The target, a PerC family transcriptional regulator from Pantoea: MDNVEIILDCLRGHGSMTITKICAKTGLSSAAVRYSVAGLYERHILSRNNDYTYSITPYERPPENAGYLEAVKTATELQAKGLWQRAGHNWLRAMVLAKFDDNRQNAKVSRDKCLSRAKIRCGHYGGIASGRVSDAGLKELNR

The starting design, a 63-residue minibinder: NSSERREIILRRADRVERMYERMERRLRSGELSPKDGEKIRKILEKYLDRLDKLLDEEEEAQQ

Structure prediction before any mutation:
């Protein structure tokens, strides 16, 4: 394992650490740790906290939105029943609720597959139903 | 007819998807604050809740 891998493994196990603590845990020299950490920091692989500890970026991914998880469960159950239109709707809900880009993209891909299987081609729609959503909210999206 | 109504509901859902994608672009660019993005996300959720009800009503009417 090279020095970068040793340092990353250490941080995965311990979270955020100072340069001194990384040296103590890894047995690497201060020069080797500083060199490797500087490179990882410049590449945004590590973040530096206000207390001068370093952590992997992101330090720890928080839990995904519970509503996203429920929408994915519902969409998957509907797909198993062959209800592609409703499954696609729940993947859209998952997409709207997702906190993380990978989950949002997975929901988008899954929705596209469901719409394809339902043999429904959605083009541009002529309008938004009157009185369902405030115009202010829609205008913010268009800005 | 019911097939036509389902197509209309799907087209409205596609509009919601496009609005969401525009919101995400504006959040990434900094044009939209996270607080305003959350307001818009909640509006989109209400749209989706209404589409759920329209789909339920369409299915019930066919039974």
């Amino acid at each position: 394992m090279d020095n970068v891998e040793i340092i990353l493994d250490c941080l995965r196990g311990h979270g955020s650490m100072t340069i001194t603590k990384i040296c103590a845990k890894t047995g690497l020299s201060s020069a080797a740790v500083r060199y490797s950490v500087a490179g990882l920091y410049e590449r945004h692989i590590l973040s530096r906290n206000n207390d001068y500890t370093y952590s992997i970026t992101p330090y720890e991914r928080p839990p995904e939105n519970a509503g996203y998880l429920e929408a994915v469960k519902t969409a998957t159950e509907l797909q198993a029943k062959g209800l592609w239109q409703r499954a696609g709707h729940n993947w859209l809900r998952a997409m709207v609720l997702a906190k993380f880009d990978d989950n949002r993209q997975n929901a988008k891909v899954s929705r596209d597959k469901c719409l394809s299987r339902a043999k429904i081609r959605c083009g541009h729609y002529g309008g938004i139903a009157s009185g369902r959503v405030s115009d202010a909210g829609l205008k913010e999206l268009n800005r | 007819n019911s097939s036509e109504r389902r197509e209309i509901i799907l087209r409205r859902a596609d509009r919601v998807e496009r609005m969401y994608e525009r919101m995400e672009r504006r959040l990434r660019s900094g044009e939209l604050s996270p607080k305003d993005g959350e307001k818009i996300r909640k509006i989109l959720e209400k749209y989706l809740d209404r589409l759920d009800k329209l789909l339920d009503e369409e299915e019930e009417a066919q039974q």

The site combines a nonpolar patch (Leu92, Met95, Val96, Leu97) with His89 and the basic residues Arg86, Arg93, Arg104, Lys108 and Arg111. The binder meets it with two helices, setting Tyr20 of the first and Leu48 of the second against the patch while acidic side chains pair with the positive charges. All structures and outcomes here are computed, so every change in binding is a prediction rather than a measurement. Each variant carries one mutation in the binder and is compared with the best design so far.

## Glu45 to Asp

Glu45, on the second helix, rests against the target's Leu97. Shortening it to Asp is disfavored by the calculation. No reliable pose emerges for this variant, so its contacts cannot explain the result.

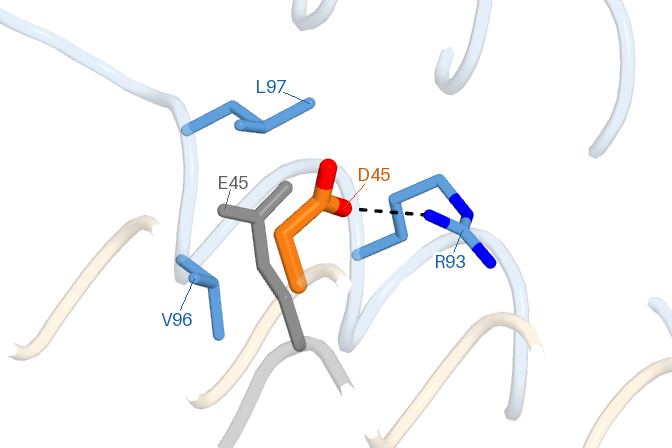
Glu45 to Asp, with the old side chain gray, the new one orange, and target residues Arg93, Val96 and Leu97 blue. Throughout, dashed lines are the polar contacts of just the one model drawn; some don't hold up in repeat predictions, and the text doesn't count them.

## Asp14 to Glu

Asp14, on the first helix, only grazes the target's Arg111. With Glu in its place, predicted binding is about the same, and Asp stays. The longer acid makes the same marginal contact, while the pose shifts and the binder's Leu10 leaves the target's Gln85.

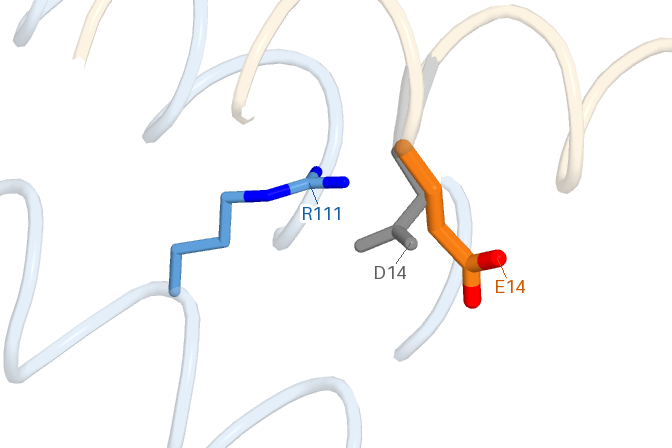
Asp14 to Glu near target Arg111, with the old binder laid onto the new pose.

## Arg11 to Ile

Arg11 of the first helix has no steady partner on the target. The Ile variant scores about level and is not kept. Ile brushes the target's Ile128, and a shifted pose brings binder Leu27 onto target Tyr52 and binder Pro34 onto target Asp51, without evident benefit.

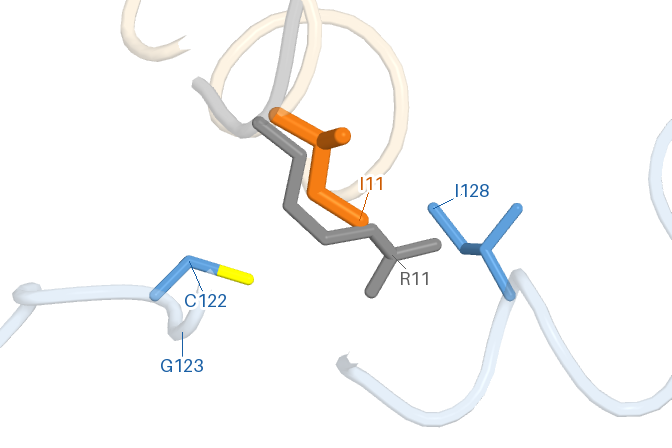
Arg11 to Ile near target Cys122, Gly123 and Ile128, with the old binder laid onto the new pose.

## Tyr20 to Phe

Tyr20 lies against the target's Met95, Val96 and Arg104 and hydrogen bonds to the Met95 backbone. The Phe variant is predicted to bind far more tightly and becomes the best design so far.

The ring keeps its packing partners without the hydrogen bond; the pose shifts, and binder Leu10 leaves target Gln85. A hydroxyl must shed water to enter an interface, and this one may not have repaid that cost, or may have held the ring in a less suitable position.

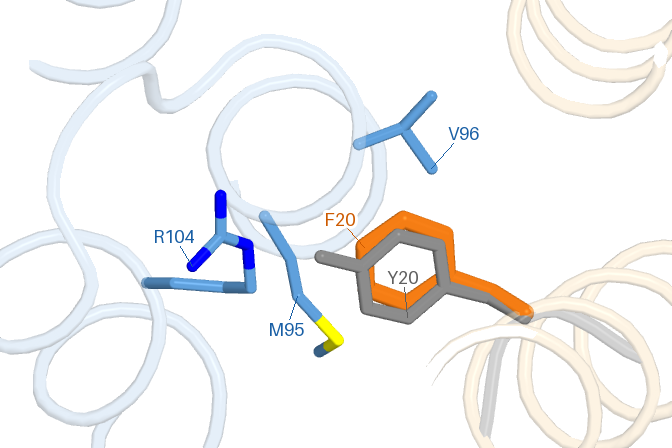
Tyr20 to Phe among target Met95, Val96 and Arg104, with the old binder laid onto the new pose.

## Arg41 to Thr

Arg41, on the second helix, now leans on the target's Val96. Mutation to Thr makes predicted binding much weaker. Thr scarcely reaches Val96, and in the shifted pose binder Glu24 no longer packs against target Arg104. A short, β-branched residue probably spans this gap poorly, and it is also less suited to a helix.

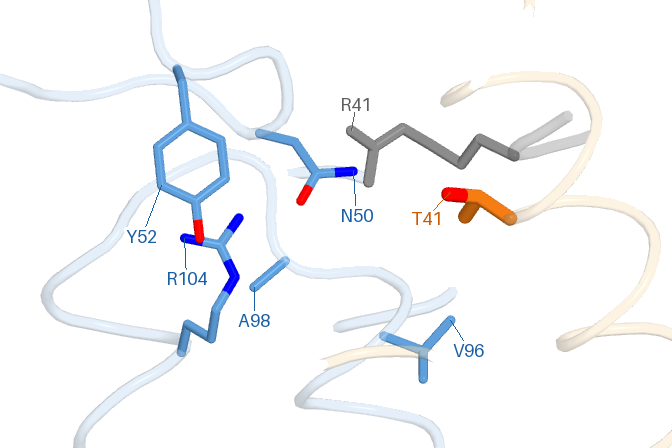
Arg41 to Thr, with target Asn50, Tyr52, Val96, Ala98 and Arg104.

## Leu44 to Ile

Leu44 of the second helix makes only glancing contact with the target's Val96. Its isomer Ile outperforms it in silico and is carried forward alongside Phe20.

Ile settles against Val96, suggesting that a branch nearer the backbone fits this surface better. The pose also shifts, adding contacts on another part of the target: binder Leu27 meets target Asp51, binder Arg28 meets target Tyr52, and binder Arg41 hydrogen bonds to the backbone of target Asn50. The gain may come from both local fit and repositioning.

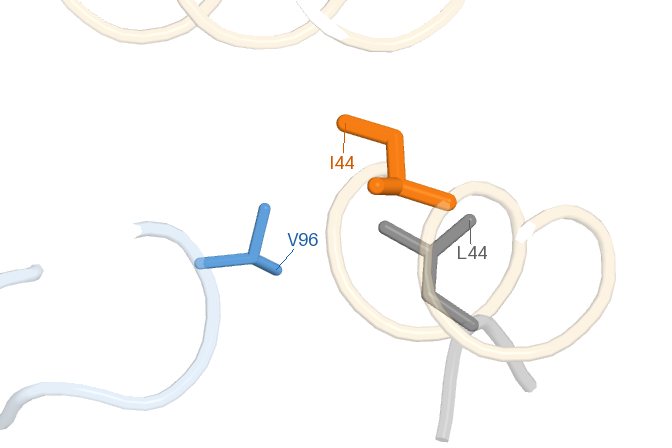
Leu44 to Ile beside target Val96.

## Arg15 to Tyr

Arg15, on the first helix, just reaches the target's Asn142. The calculation is essentially indifferent to Tyr here, and Arg is retained. The ring lies on the target's Val133, and Tyr hydrogen bonds to the backbone of Val133 and Ser134. These gains may merely offset the cost of displacing water.

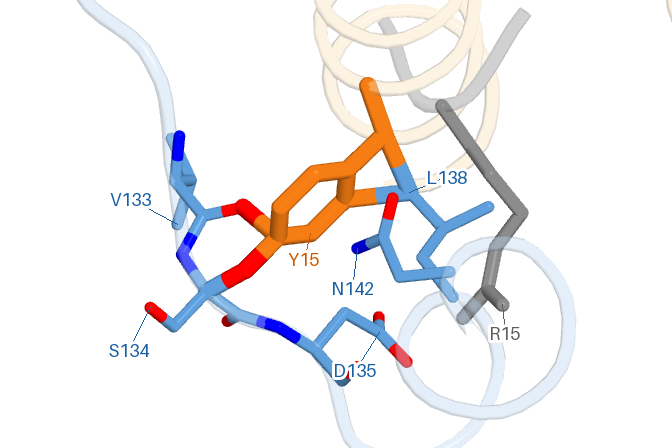
Arg15 to Tyr, with target Val133, Ser134, Asp135, Leu138 and Asn142.

## Arg15 to Leu

The same Arg15, with its faint contact to target Asn142, is changed to Leu. Predicted binding again hardly moves, and Arg stays. Leu nestles among target Val133, Leu138 and Leu141, while binder Arg6 loses its backbone hydrogen bond to target Gln85. Neither aromatic nor aliphatic contact with this region seems to bring a net advantage.

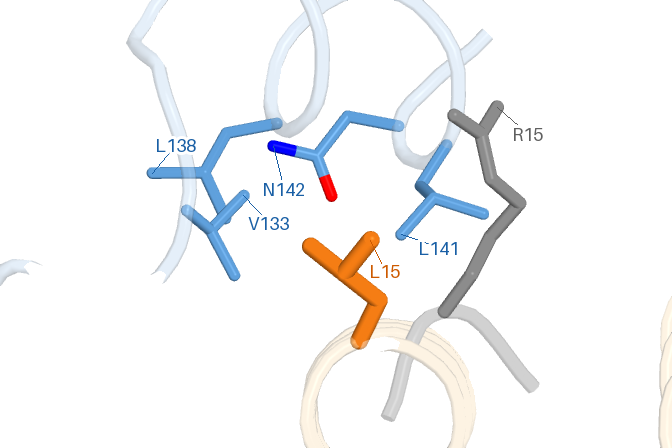
Arg15 to Leu, with target Val133, Leu138, Leu141 and Asn142.

## Arg41 to Tyr

Arg41 at this stage touches the target's Asn50 and hydrogen bonds to the backbone of Asn50 and Val96. The Tyr variant scores far below the best design so far.

Tyr packs against Val96 but makes neither hydrogen bond. As the pose moves, binder Leu27 and Pro34 leave target Asp51, and binder Glu45 leaves target Leu97. Taken with Thr, this suggests that bulk cannot replace the flexible reach and hydrogen bond donors of Arg.

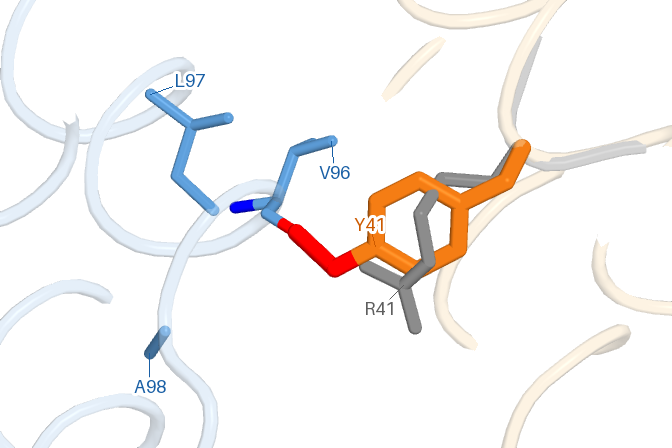
Arg41 to Tyr near target Val96, Leu97 and Ala98, with the old binder laid onto the new pose.

## Arg6 to Glu

Arg6, early in the first helix, has a backbone hydrogen bond with the target's Gln85. Reversing its charge with Glu weakens predicted binding. The bond disappears, and Glu only skims the target's Arg86 without forming a salt bridge. The loss of the Arg side chain may matter as much as that of the bond.

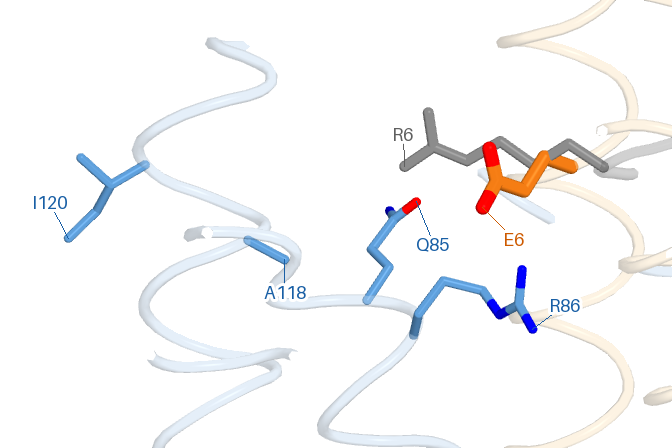
Arg6 to Glu, with target Gln85, Arg86, Ala118 and Ile120.

## Phe20 to Pro

Phe20 sits against the target's Met95, Val96 and Arg104. Pro is strongly disfavored by the calculation. It still touches Met95 and Val96 but misses Arg104. The shifted pose breaks the salt bridge from binder Glu21 to target Lys108 and puts binder Glu24 near the like charge of target Asp101. Lacking a backbone NH, Pro probably disturbs the helix as well as filling less space.

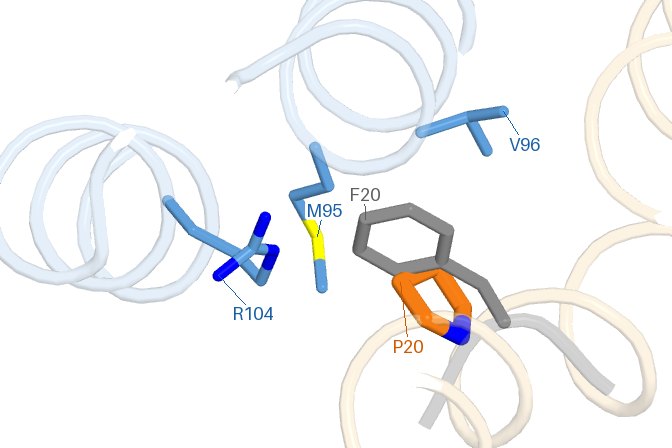
Phe20 to Pro among target Met95, Val96 and Arg104, with the old binder laid onto the new pose.

## Glu24 to Phe

Glu24 of the first helix contacts the target's Tyr52 and Arg104, forming a salt bridge with the latter. The Phe variant underperforms in silico. Its ring touches both residues and target Asn50, but the salt bridge is gone. Among other changes, binder Arg41 loses its packing and hydrogen bond with Asn50, so the rigid ring may be crowding a useful neighbor.

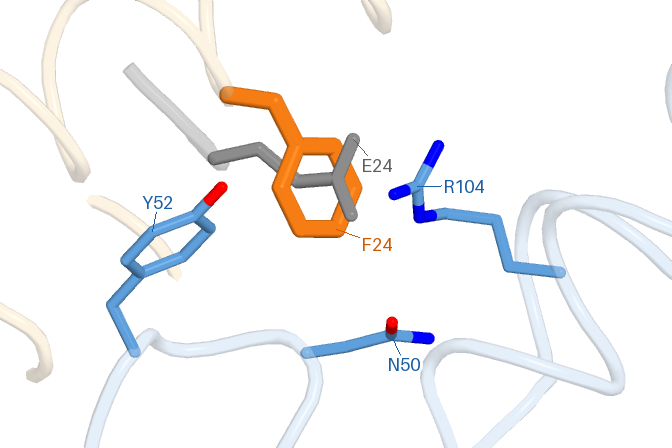
Glu24 to Phe, with target Asn50, Tyr52 and Arg104.

## Glu24 to Met

Glu24, still paired with target Arg104 and touching target Tyr52, is replaced by Met. Predicted binding is little changed, and Glu remains.

Met packs against Arg104 alone, in a shifted pose where binder Leu48 gains contact with target His89. The salt bridge and the bond from binder Arg41 to target Asn50 are lost here too, so those losses alone are unlikely to explain the Phe result. A flexible chain may simply be easier to accommodate.

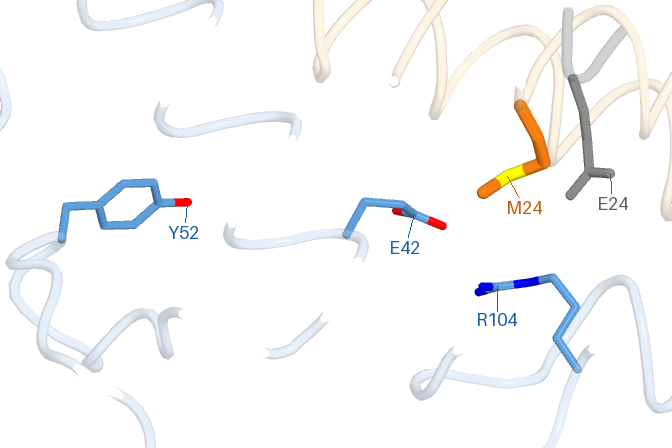
Glu24 to Met, with target Glu42, Tyr52 and Arg104.

## Arg6 to Ser

Ser takes the place of Arg6, which is linked to target Gln85 by a backbone hydrogen bond. The variant is predicted to bind more weakly. Ser keeps that bond and adds another to Gln85, so the local contacts do not explain the decline. Distant losses may contribute: binder Leu27, Arg28 and Pro34 stop packing against target Asp51, Tyr52 and Thr18, respectively.

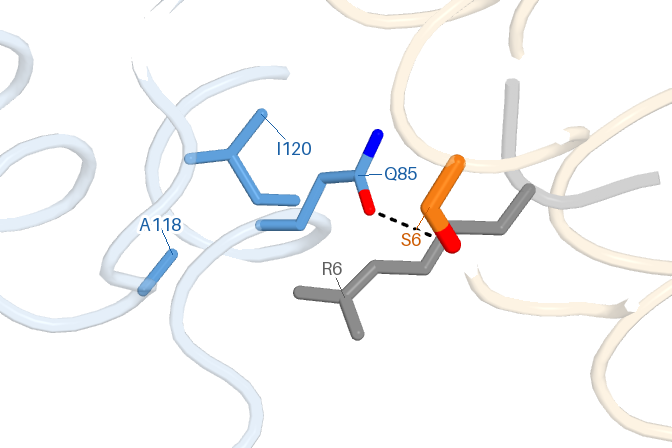
Arg6 to Ser, with target Gln85, Ala118 and Ile120.

## Glu59 to Arg

Glu59, late in the second helix, forms a salt bridge with the target's Arg86. With Arg here, predicted binding is far weaker. Positive charge now faces positive charge, and repulsion in place of attraction is the likely cause. The pose shifts as well, costing binder Leu27, Arg28 and Pro34 some packing, although binder Leu48 and Leu55 gain some.

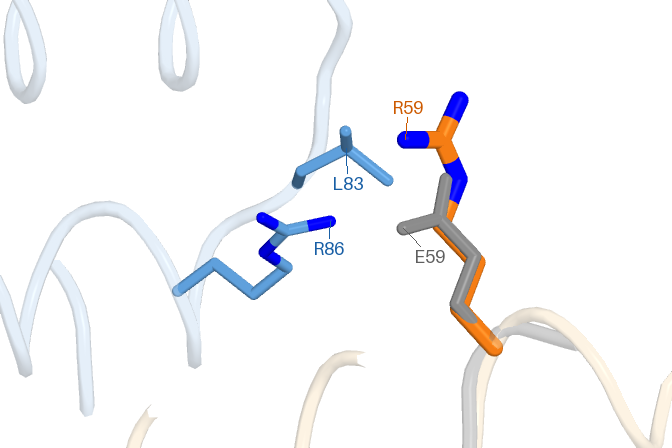
Glu59 to Arg near target Leu83 and Arg86, with the old binder laid onto the new pose.

## Asp14 to Glu

In the design carrying Phe20 and Ile44, Asp14 forms salt bridges with the target's Arg111 and Arg121. The Glu variant scores above it and becomes the best design so far.

Glu gives up those bridges and only grazes Arg111, so the contacts do not account for the gain. Its greater helix propensity could help, but the same mutation was neutral in the starting design, so any such benefit appears to depend on the surrounding sequence or pose.

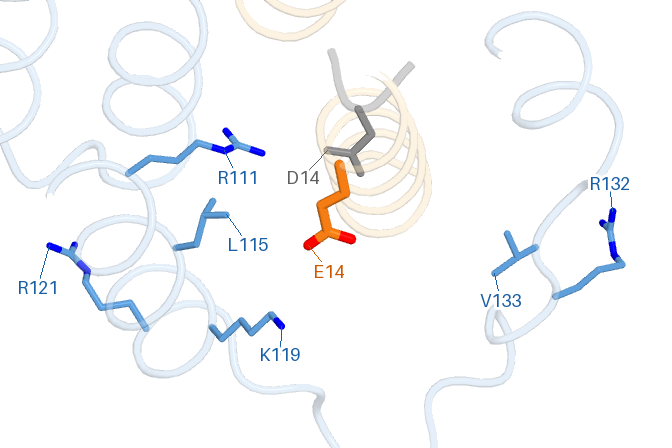
Asp14 to Glu, with target residues including Arg111, Leu115, Lys119 and Arg121.

## Phe20 to His

Phe20, packed against target Met95, Val96 and Arg104, is exchanged for His. The variant underperforms in silico. His has the same partners, but the pose shifts: binder Leu27 leaves target Asp51 and Tyr52, and binder Arg28 loses a backbone hydrogen bond with target Arg34. As with Tyr, a ring bearing polar atoms seems to suit this patch less well than plain hydrocarbon.

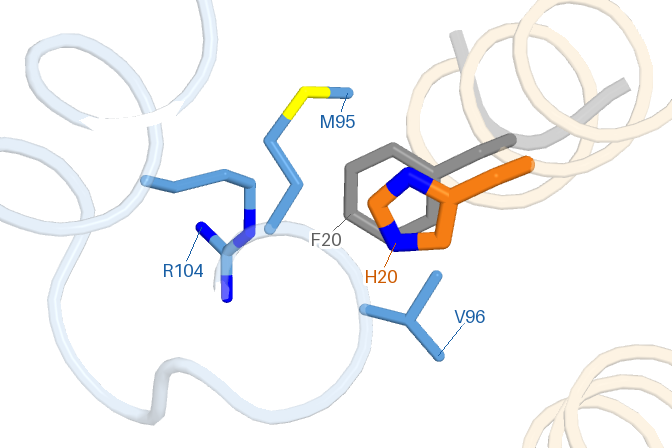
Phe20 to His among target Met95, Val96 and Arg104.

## Leu55 to Thr

Leu55 of the second helix lies across the target's Arg86 and His89. The Thr variant is predicted to bind much more weakly. Thr keeps Arg86 but loses His89, and the altered pose rearranges contacts along the first helix. The smaller, more polar residue probably cannot cover the histidine ring and may also loosen its own helix.

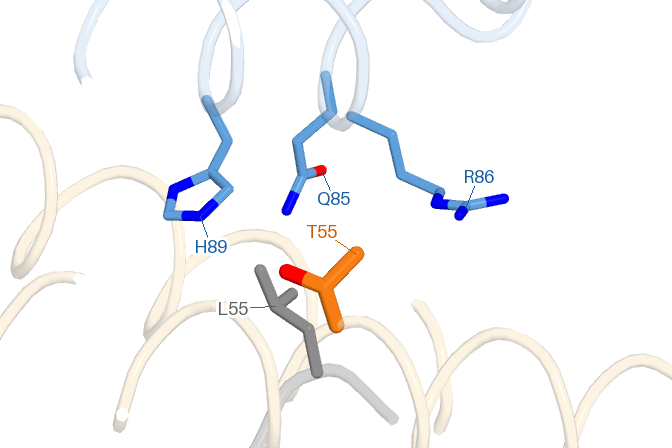
Leu55 to Thr, with target Gln85, Arg86 and His89.

## Arg6 to Ala

Arg6, with its backbone hydrogen bond to target Gln85, is trimmed to Ala. The calculation disfavors this heavily. The bond survives, but the pose shifts, and binder Leu27 and Arg28 lose contacts at the other end of the helix. With Glu and Ser also disfavored, Arg may help set the binder's orientation, though its direct contacts do not show how.

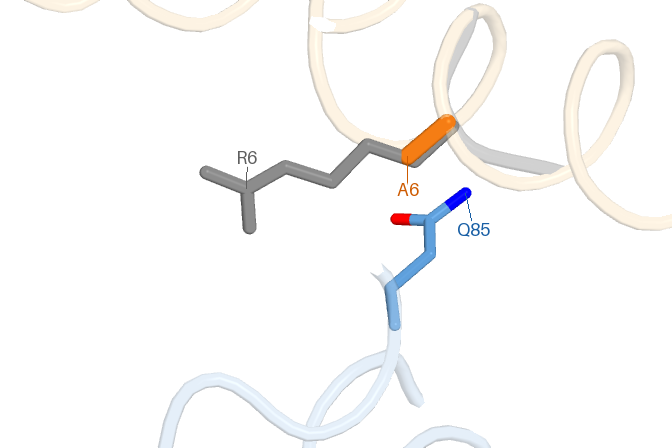
Arg6 to Ala near target Gln85, with the old binder laid onto the new pose.

## The final design

The best design overall carries Tyr20 to Phe, Leu44 to Ile and Asp14 to Glu. It is predicted to bind far more tightly than the starting design, and its interface is modelled with confidence.

Its sequence: NSSERREIILRRAERVERMFERMERRLRSGELSPKDGEKIRKIIEKYLDRLDKLLDEEEEAQQ

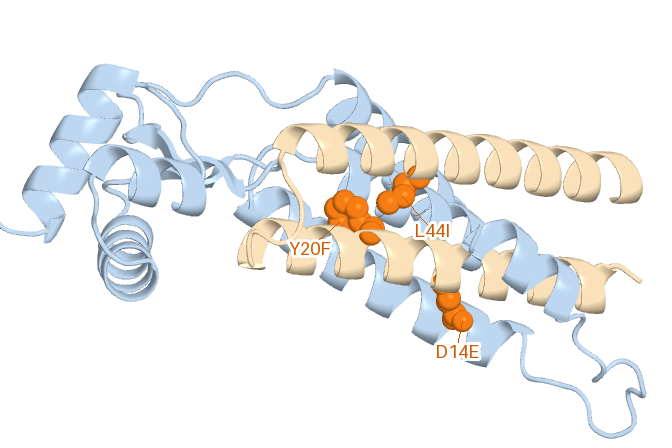
The final complex, with the target pale blue, the binder pale orange and the mutated side chains Glu14, Phe20 and Ile44 as orange spheres.

The predictions favor closely fitted nonpolar side chains around the target's Met95 and Val96: Phe at binder position 20, ahead of Tyr, His or Pro, and Ile at 44. Leu is preferred to Thr at 55, against the target's His89 and Arg86. Binder Leu48 and Leu51 also line this surface, although neither was varied.

Around that core, acids meet the target's basic residues. Binder Glu59, facing target Arg86, is strongly preferred to Arg, while binder Glu17, Glu21, Asp49, Asp52 and Asp56 form modelled salt bridges whose value is untested. Binder position 24 accepts Glu or Met, and 14 favors Glu once Phe20 and Ile44 are present. Arg is favored at 41, where it reaches the target's backbone at Asn50 and Val96, and at 6, for less clear reasons. Added contacts from positions 11 and 15 bring no predicted gain.

The calculation argues against polar rings or Pro at 20, Phe at 24, a small polar residue at 55, positive charge at 59, and giving up the arginines at 6 and 41.